Nanobody mutations against a plant AMP-dependent synthetase/ligase domain

How does a nanobody grip a surface where leucine and tyrosine sit among polar and charged side chains? That was the problem at this site, a helical stretch and neighbouring loop on an AMP-dependent synthetase/ligase domain-containing protein from Pentapetalae. Covering nonpolar groups is usually favorable, but polar groups that lose their water need new partners. Every structure and outcome described here was computed, and none was measured.

Target sequence: MILSGENVEPSVIEEAAMRSSLIQQIVVIGQDQRRLGAIIVPNREEVSLEAKKLMSSSSSIQETEAVKKILREELRKWTWDCSFQVNGPVLVVEEAFTVDNGLMTPTMKVKRDQVSSLYRHQIEELYK

Starting nanobody: EVQLVESGGGLVQAGGSLRLSCVASGIDLQKSGFAWYRQPPGNERDWVATIVEDYTIMADSVKGRFTVSRDNAKNTLYLQMNSLEPEDTATYYCWDSPNKIWGQGTLVTVSS

Folding the sequences together gives this model.
Amino acid sequence: MILSGENVEPSVIEEAAMRSSLIQQIVVIGQDQRRLGAIIVPNREEVSLEAKKLMSSSSSIQETEAVKKILREELRKWTWDCSFQVNGPVLVVEEAFTVDNGLMTPTMKVKRDQVSSLYRHQIEELYK
Amino acid sequence: EVQLVESGGGLVQAGGSLRLSCVASGIDLQKSGFAWYRQPPGNERDWVATIVEDYTIMADSVKGRFTVSRDNAKNTLYLQMNSLEPEDTATYYCWDSPNKIWGQGTLVTVSS
């Protein structure tokens, strides 16, 4: 992956982020962008519990916003020592990537290019 | 060499159905990401749907009414449009992610 002319190995970041109990799957994005972003499939039950805590302490925050905030904190927590940081947009998606839906290899690796193509419109909107 | 050709557009009454086709040449539909867009008269092109592998996502405005499918043997992408509304009137385009090309479009007119 190329970010601002530098070669980035997204799997290093993805593996670090996957240590979080809140993240089911992650795809680092940002090919030819200035900032790395991510597509995240959250562990919904765990994230919902954390979102309720945040919403209890702030009546003005919506669940969607709380989930994004929680996941950004999780990314920072688990990837702080990586050479590149995910400082760009985060797209939260609810449907898991599977072998059956064609977004994961039989060796249980997410197909980055396929997932990026699937959400290309949403990604472009976020990087505007 | 790489070409997308849409067909199946026409005039249909509200509540009706129509199936659009996009025939691809020079690319393998099975290994590509494809999208449908539409351009209502006098408006910008809007995203409708994307298909990659066996997975599709749809714009909220068409969920439950439109579906995307493909026939790999015919290298053809389909957009099935049901419960059509006048607001669905537009020129519909297919688009290919790897080559970043558009088809020529097919006009759908939904009369009330």
């Amino acid at each position: 992956m190329i970010l601002s002319g530098e070669n980035v190995e997204p799997s290093v970041i993805e593996e670090a982020a996957m240590r979080s109990s809140l993240i089911q799957q992650i795809v680092v994005i940002g090919q030819d962008q200035r900032r790395l972003g991510a597509i995240i499939v959250p562990n919904r039950e765990e994230v919902s519990l954390e979102a309720k805590k945040l919403m209890s302490s702030s009546s003005s925050i919506q669940e969607t916003e709380a989930v994004k905030k929680i996941l950004r904190e999780e990314l920072r927590k688990w990837t702080w020592d990586c050479s590149f940081q995910v400082n760009g947009p985060v797209l939260v998606v609810e449907e898991a990537f599977t072998v059956d839906n064609g977004l994961m290899t039989p060796t249980m690796k997410v197909k980055r290019d396929q997932v990026s193509s699937l959400y290309r419109h949403q990604i472009e909107e976020l990087y505007k | 060499e790489v070409q997308l050709v849409e067909s199946g557009g026409g005039l249909v009454q509200a509540g009706g159905s129509l199936r659009l086709s996009c025939v691809a040449s020079g690319i393998d539909l099975q290994k590509s990401g494809f999208a449908w867009y539409r351009q209502p008269p006098g408006n910008e092109r809007d995203w409708v749907a994307t298909i990659v592998e066996d997975y599709t996502i749809m714009a909220d405005s068409v969920k439950g009414r439109f579906t995307v499918s493909r026939d790999n043997a015919k290298n053809t992408l389909y957009l099935q449009m049901n419960s059509l509304e006048p607001e669905d009137t537009a020129t519909y385009y297919c688009w290919d992610s790897p080559n970043k090309i558009w088809g020529q479009g097919t006009l759908v007119t939904v009369s009330s």

Positions are numbered sequentially along each chain, without an antibody numbering scheme, and all mutations are in the binder.

In the starting model, the binder's CDR2 made most of the contacts. Its T50, V52, Y55 and I57 surrounded the target's helical residue L118, while E53 and Y55 also reached the target's loop. The binder's framework residue W47 rested against target H121, and its CDR3 residue W95 against target R120.

Trial 1. E53G/S97A/K100R reduced predicted binding, and the model could not place the binder reliably. Binder E53 had hydrogen-bonded to target Q114 and touched G102, whereas S97 only grazed target S117 and R120, and binder K100 had no stable partner. Glycine removes the hydrogen-bonding side chain and loosens the backbone, which may have contributed, but the three effects could not be separated. The starting design was retained.

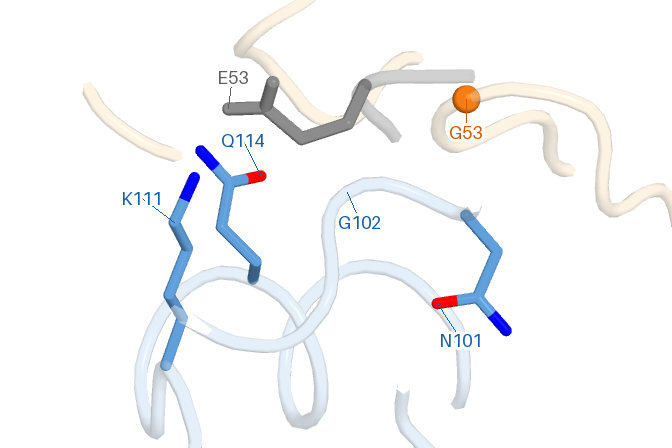
E53G with target G102 and Q114, showing the old side chain in gray, the new residue in orange and the target's residues in blue. These views use one predicted model apiece and draw its polar contacts as dashes; only those that persist from model to model count as bonds in the text.

Trial 2. With V52D/Y55E, predicted binding was sharply reduced. Binder V52 had packed against target Q114, S117 and L118. Y55 had hydrogen-bonded to target E95 and lain against N101, L103 and L118. No convincing complex remained. Two carboxylates would probably be costly to bury beside leucines, and the one at position 55 might also repel the target's E95. The pair was dropped.

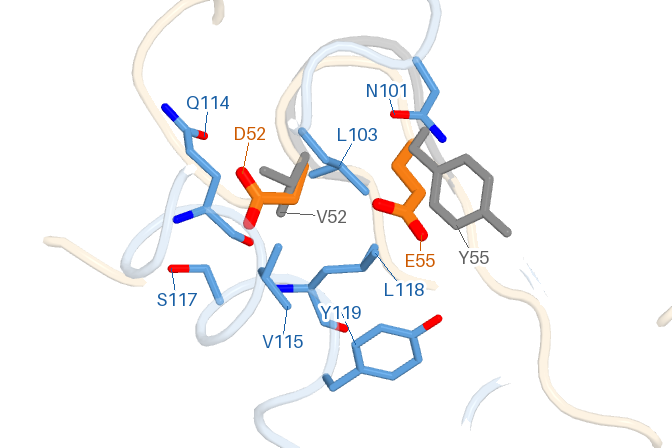
V52D/Y55E laid onto the earlier pose, near target N101, L103, Q114 and L118.

Trial 3. V52L/Y55N also reduced predicted binding greatly, leaving the binder's position uncertain. These mutations added no charge, but they enlarged the CDR2 side chain facing the target's helix and removed the ring covering target L103 and L118. Reshaping both contacts may have been too much for this starting interface, although that did not rule out either residue individually. Neither was kept.

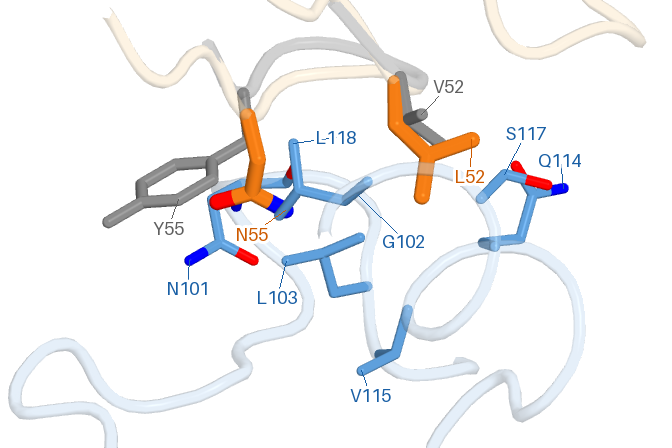
V52L/Y55N superimposed on the earlier pose, with target N101, L103, Q114 and L118.

Trial 4. For T50R/Y55G, predicted binding was heavily reduced and no dependable pose emerged. Both original residues had touched target L118. Arginine at binder position 50 brought a long, charged chain to a spot where a compact threonine had fitted, while glycine left nothing of the tyrosine side chain. Crowding on one side of the leucine and a gap on the other is a plausible reading. The starting design stayed ahead.

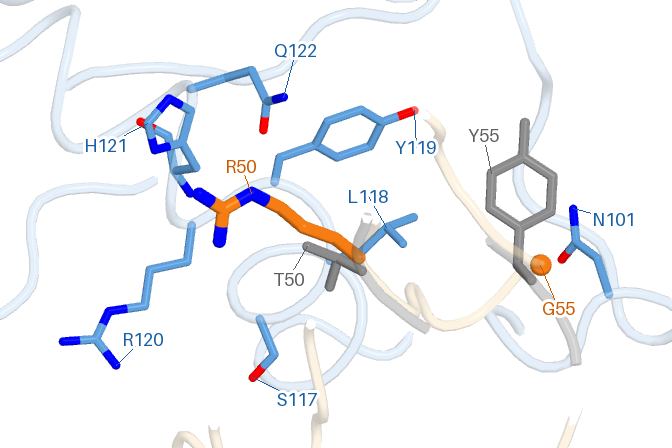
T50R/Y55G laid onto the earlier pose, around target N101, L118 and H121.

Trial 5. Y55S/I57F left predicted binding much reduced. Binder I57 had packed against target L118 and Y119, and phenylalanine kept that position hydrophobic but made it broader and flatter. Serine at 55 was probably too short to cover the target's loop as tyrosine had. With no reliable complex to inspect, either change could have been responsible, and both were discarded.

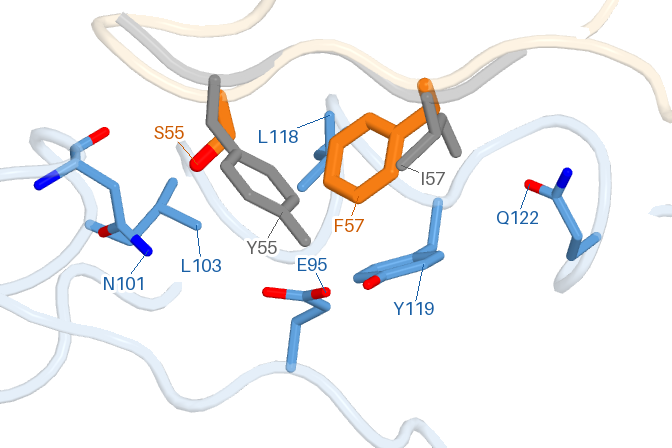
Y55S/I57F placed on the earlier pose, beside target E95, L103, L118 and Y119.

Trial 6. Under E53G/S97N, predicted binding was strongly reduced and the pose was unresolved. As in trial 1, the binder gave up the glutamate that bonded to target Q114, this time while its lightly touching S97 became a larger, neutral amide. The shared glycine was a suspect in both setbacks, but the contacts did not explain why this one was larger. The variant was set aside.

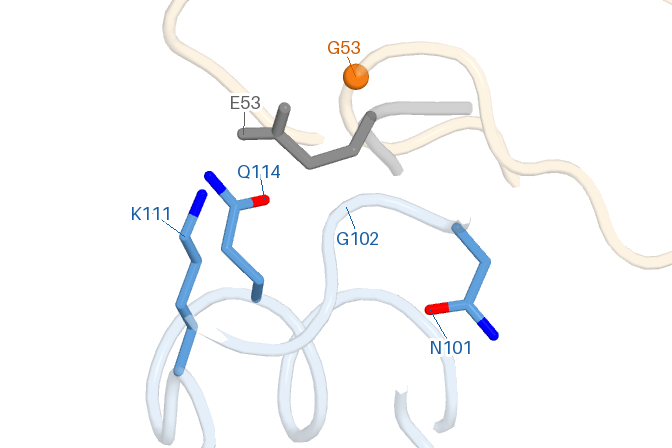
E53G near target N101, G102, K111 and Q114.

Trial 7. V52L/E53G produced a large reduction in predicted binding, with no trustworthy placement. The original residues were neighbours in CDR2, and both had contacted target Q114. Leucine might have needed the loop to shift just as glycine made it more flexible. E53G had now accompanied a loss three times, though never alone, and the starting design remained the best design so far.

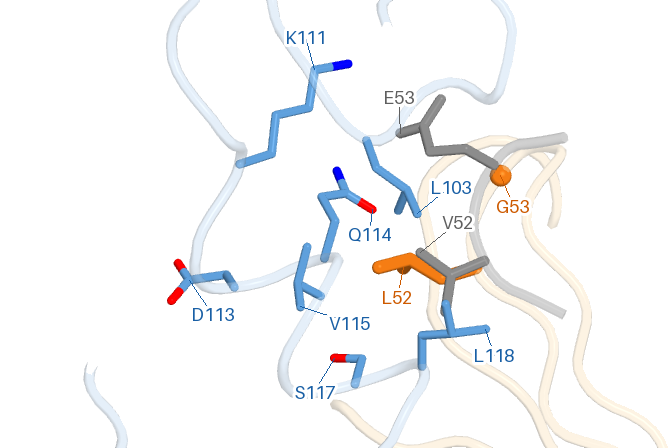
V52L/E53G overlaid on the earlier pose, with target Q114, S117 and L118.

Trial 8. Predicted binding with V52R/I57T/W95F was severely reduced, and the binder had no well-defined pose. Arginine put a charge at binder position 52, beside target L118, and threonine made the binder's contact with L118 and Y119 more polar. Phenylalanine also shrank the CDR3 ring that had lain against target R120. Poorer nonpolar packing at several points may explain the result. None of these mutations was carried forward.

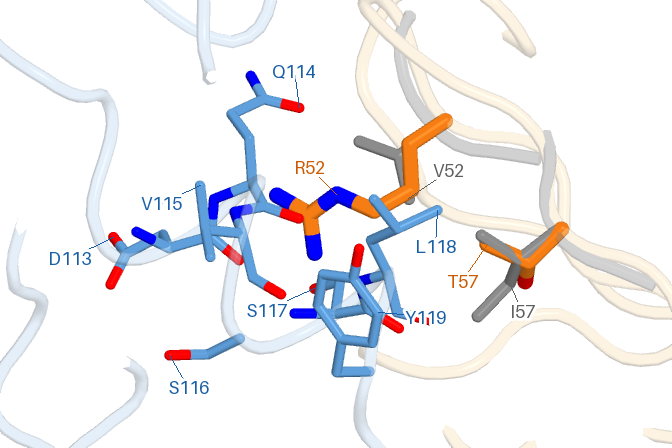
V52R/I57T laid onto the earlier pose, facing target Q114, S117, L118 and Y119.

Trial 9. Y55N/I57A markedly reduced predicted binding. The binder's tyrosine and isoleucine had together covered target L103, L118 and Y119, and both replacements were considerably smaller. Alanine offers only a methyl group, so the pair may have left too little surface against that patch. The model settled on no clear arrangement, and the pair was rejected.

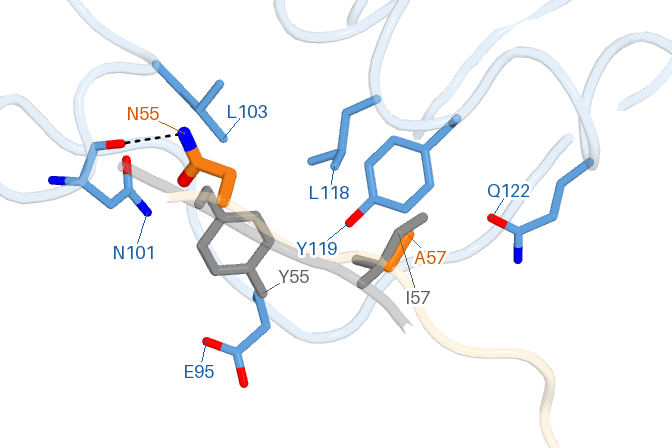
Y55N/I57A with target E95, N101, L103, L118 and Y119.

Trial 10. With G33T/V52L/S97D, predicted binding was greatly improved. In CDR1, where glycine had made no lasting contact, binder T33 packed against target S117 and hydrogen-bonded to it. In CDR3, D97 turned a glancing contact into a salt bridge with target R120. Binder L52 touched target Q114 and L118 but no longer S117. Elsewhere, binder W47 gained target Q122, while E53 lost its contacts with G102 and Q114, including the hydrogen bond, which was evidently dispensable here. Since V52L had appeared in two losing variants, the new polar pairings were the likelier source of the gain, though no mutation was isolated. This became the best design so far.

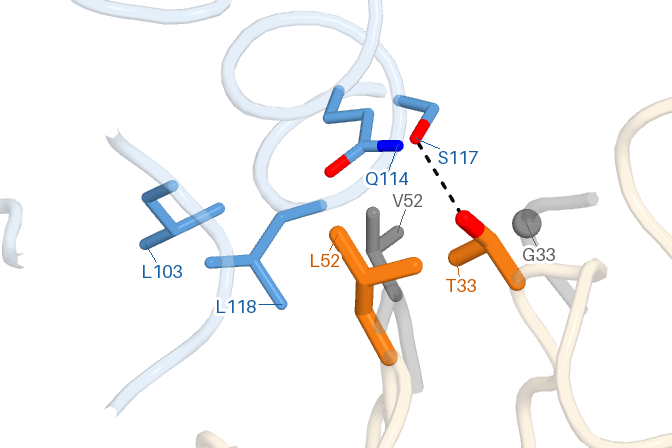
G33T and V52L with target L103, Q114, S117 and L118.

Trial 11. Added to that design, D54P/I57V reduced predicted binding drastically and left the pose in doubt. Binder D54 had no consistent target contact, but proline restricts the backbone and could have moved the adjacent Y55. Valine trimmed one carbon from the side chain facing target L118 and Y119. The old contacts did not readily explain so large a loss, and the trial 10 design stood.

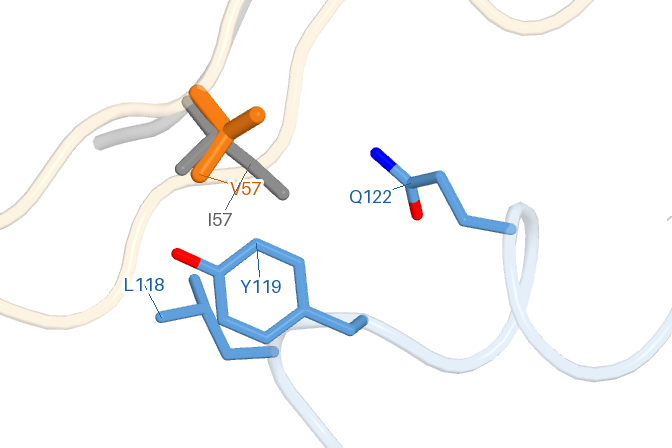
I57V beside target L118, Y119 and Q122.

Trial 12. T50I/Y55H gave much reduced predicted binding, without a credible complex. Isoleucine might seem a natural partner for target L118, but it is bulkier than the binder's threonine and lacks its hydroxyl. Histidine kept a ring at 55, though a smaller, more polar one that might reproduce neither the packing nor the bond to target E95. Both mutations were dropped.

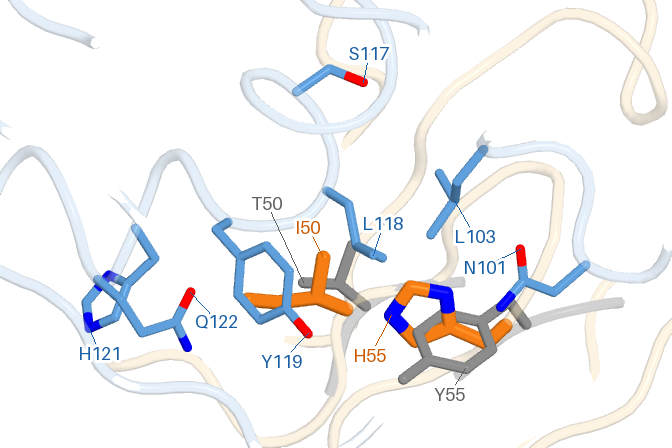
T50I/Y55H superimposed on the earlier pose, near target N101, L103, L118 and H121.

Trial 13. For L29I/D54P/I57V, predicted binding was again deeply reduced. This repeated trial 11 with an extra change in CDR1, where binder L29 had no regular contact with the target. The binder still could not be positioned reliably, so moving that side chain's branch point did not offset the two CDR2 changes. The best design so far did not change.

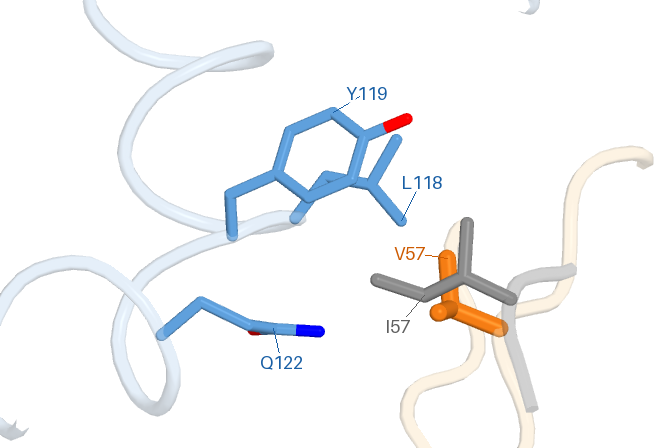
I57V and the nearby target residues L118, Y119 and Q122.

Trial 14. T33N/Y55H brought a steep reduction in predicted binding and an uncertain pose. Asparagine can form hydrogen bonds, but its polar atoms sit farther from the backbone than threonine's hydroxyl, so it may have missed target S117. Because Y55H had also featured in trial 12, the loss could not be assigned to position 33 alone. The binder kept T33 and Y55.

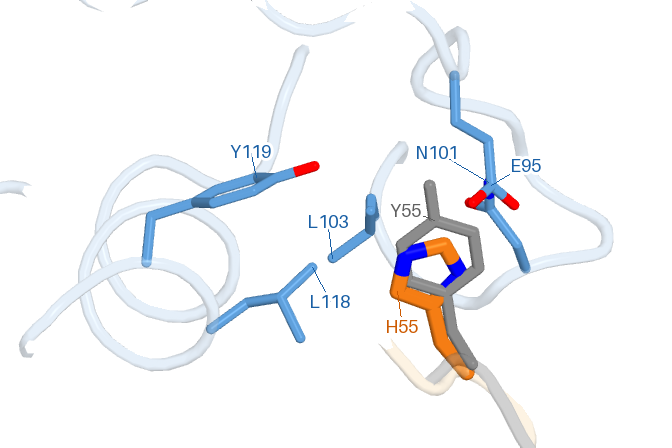
Y55H with target E95, N101, L103 and L118.

Trial 15. Y55N/I57V improved predicted binding. Binder N55 gave up tyrosine's contact with target E95 and hydrogen-bonded instead to the backbone of N101, while still packing against N101, L103 and L118. Binder V57 preserved the contacts with target L118 and Y119. Both mutations had previously appeared in losing variants, so context mattered. Compared with trial 9, valine retained more nonpolar surface than alanine, and the binder's T33 and D97 may have held it where the shorter asparagine could find a partner. This was the new best design so far.

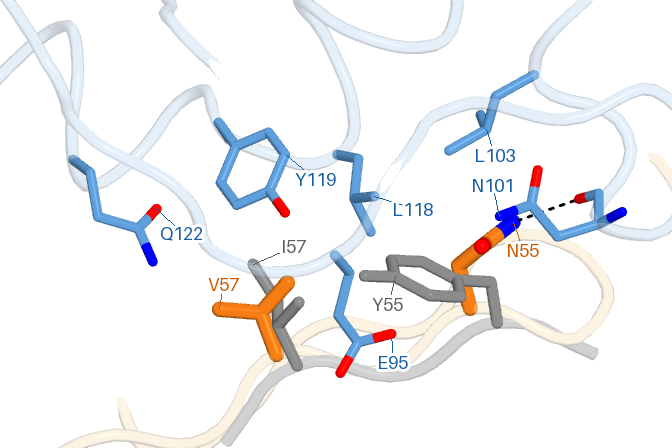
Y55N/I57V among target E95, N101, L103, L118 and Y119.

Trial 16. With F34M/D54P, predicted binding was improved further. Binder P54 packed against target N101, a contact that aspartate had not made, while L52 lost its contact with target L118. Neither residue at binder position 34 touched the target consistently, so any contribution there was presumably indirect. Proline may have steadied a loop shape that suited N55 better than the Y55 present in trials 11 and 13, although F34M could also have made the difference. Both mutations were kept.

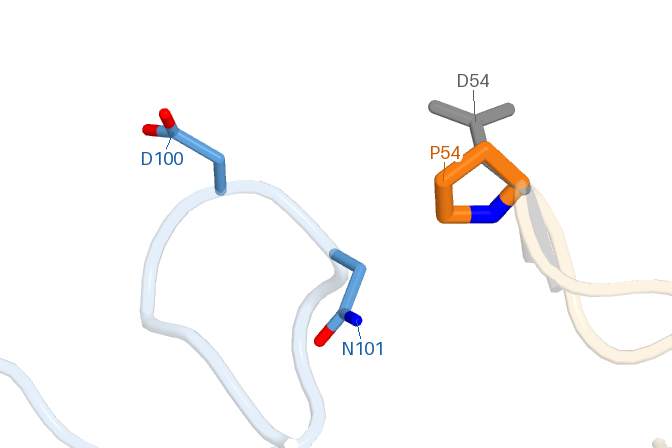
D54P next to target D100 and N101.

Trial 17. N55M/D97I reduced predicted binding, though the complex stayed well defined. Binder M55 packed against target E95, N101, L103 and L118, but lost the hydrogen bond to the N101 backbone. I97 still touched target R120 but could not form a salt bridge. Nonpolar contact apparently did not make up for the two lost polar interactions, whose separate contributions remained unknown. The mutations were not adopted.

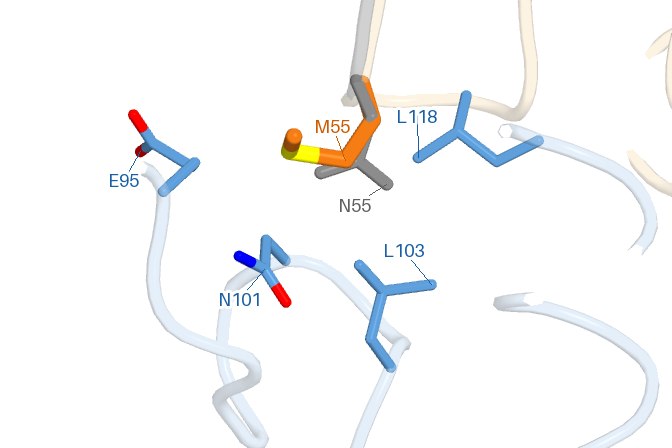
N55M with target E95, N101, L103 and L118.

The best design overall came from trial 16 and carried G33T/F34M/V52L/D54P/Y55N/I57V/S97D. Its predicted binding was greatly improved over the start, and its interface was modelled with confidence.

Final sequence: EVQLVESGGGLVQAGGSLRLSCVASGIDLQKSTMAWYRQPPGNERDWVATILEPNTVMADSVKGRFTVSRDNAKNTLYLQMNSLEPEDTATYYCWDDPNKIWGQGTLVTVSS

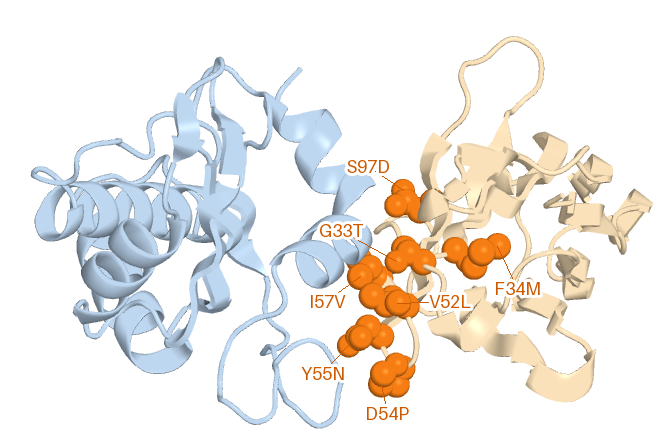
The final complex, with the target in pale blue, the binder in pale orange and the side chains that differ from the start as orange spheres.

For this target, the predictions favor compact packing around L118, supported by well-placed polar partners. On the binder, that means threonine at 33 for target S117, aspartate at 97 for target R120, and asparagine at 55 for the backbone of target N101, with proline at 54 alongside. Binder T50 and V57 cover target L118, with V57 also reaching Y119. Binder L52 meets target Q114, and W47 lies against target H121 and Q122. The binder's K100 remains close to the like-charged target R120, a possible liability that was not tested alone.

The predictions disfavor combinations that put charge at binder positions 50, 52 or 55, introduce glycine into CDR2, or replace the polar partners with hydrophobic side chains. At 57, they favor a medium-sized aliphatic residue over alanine, threonine or phenylalanine. These preferences all come from grouped mutations, and L52, P54, N55 and V57 each appeared in both losing and winning designs, so they are best judged together with their neighbours.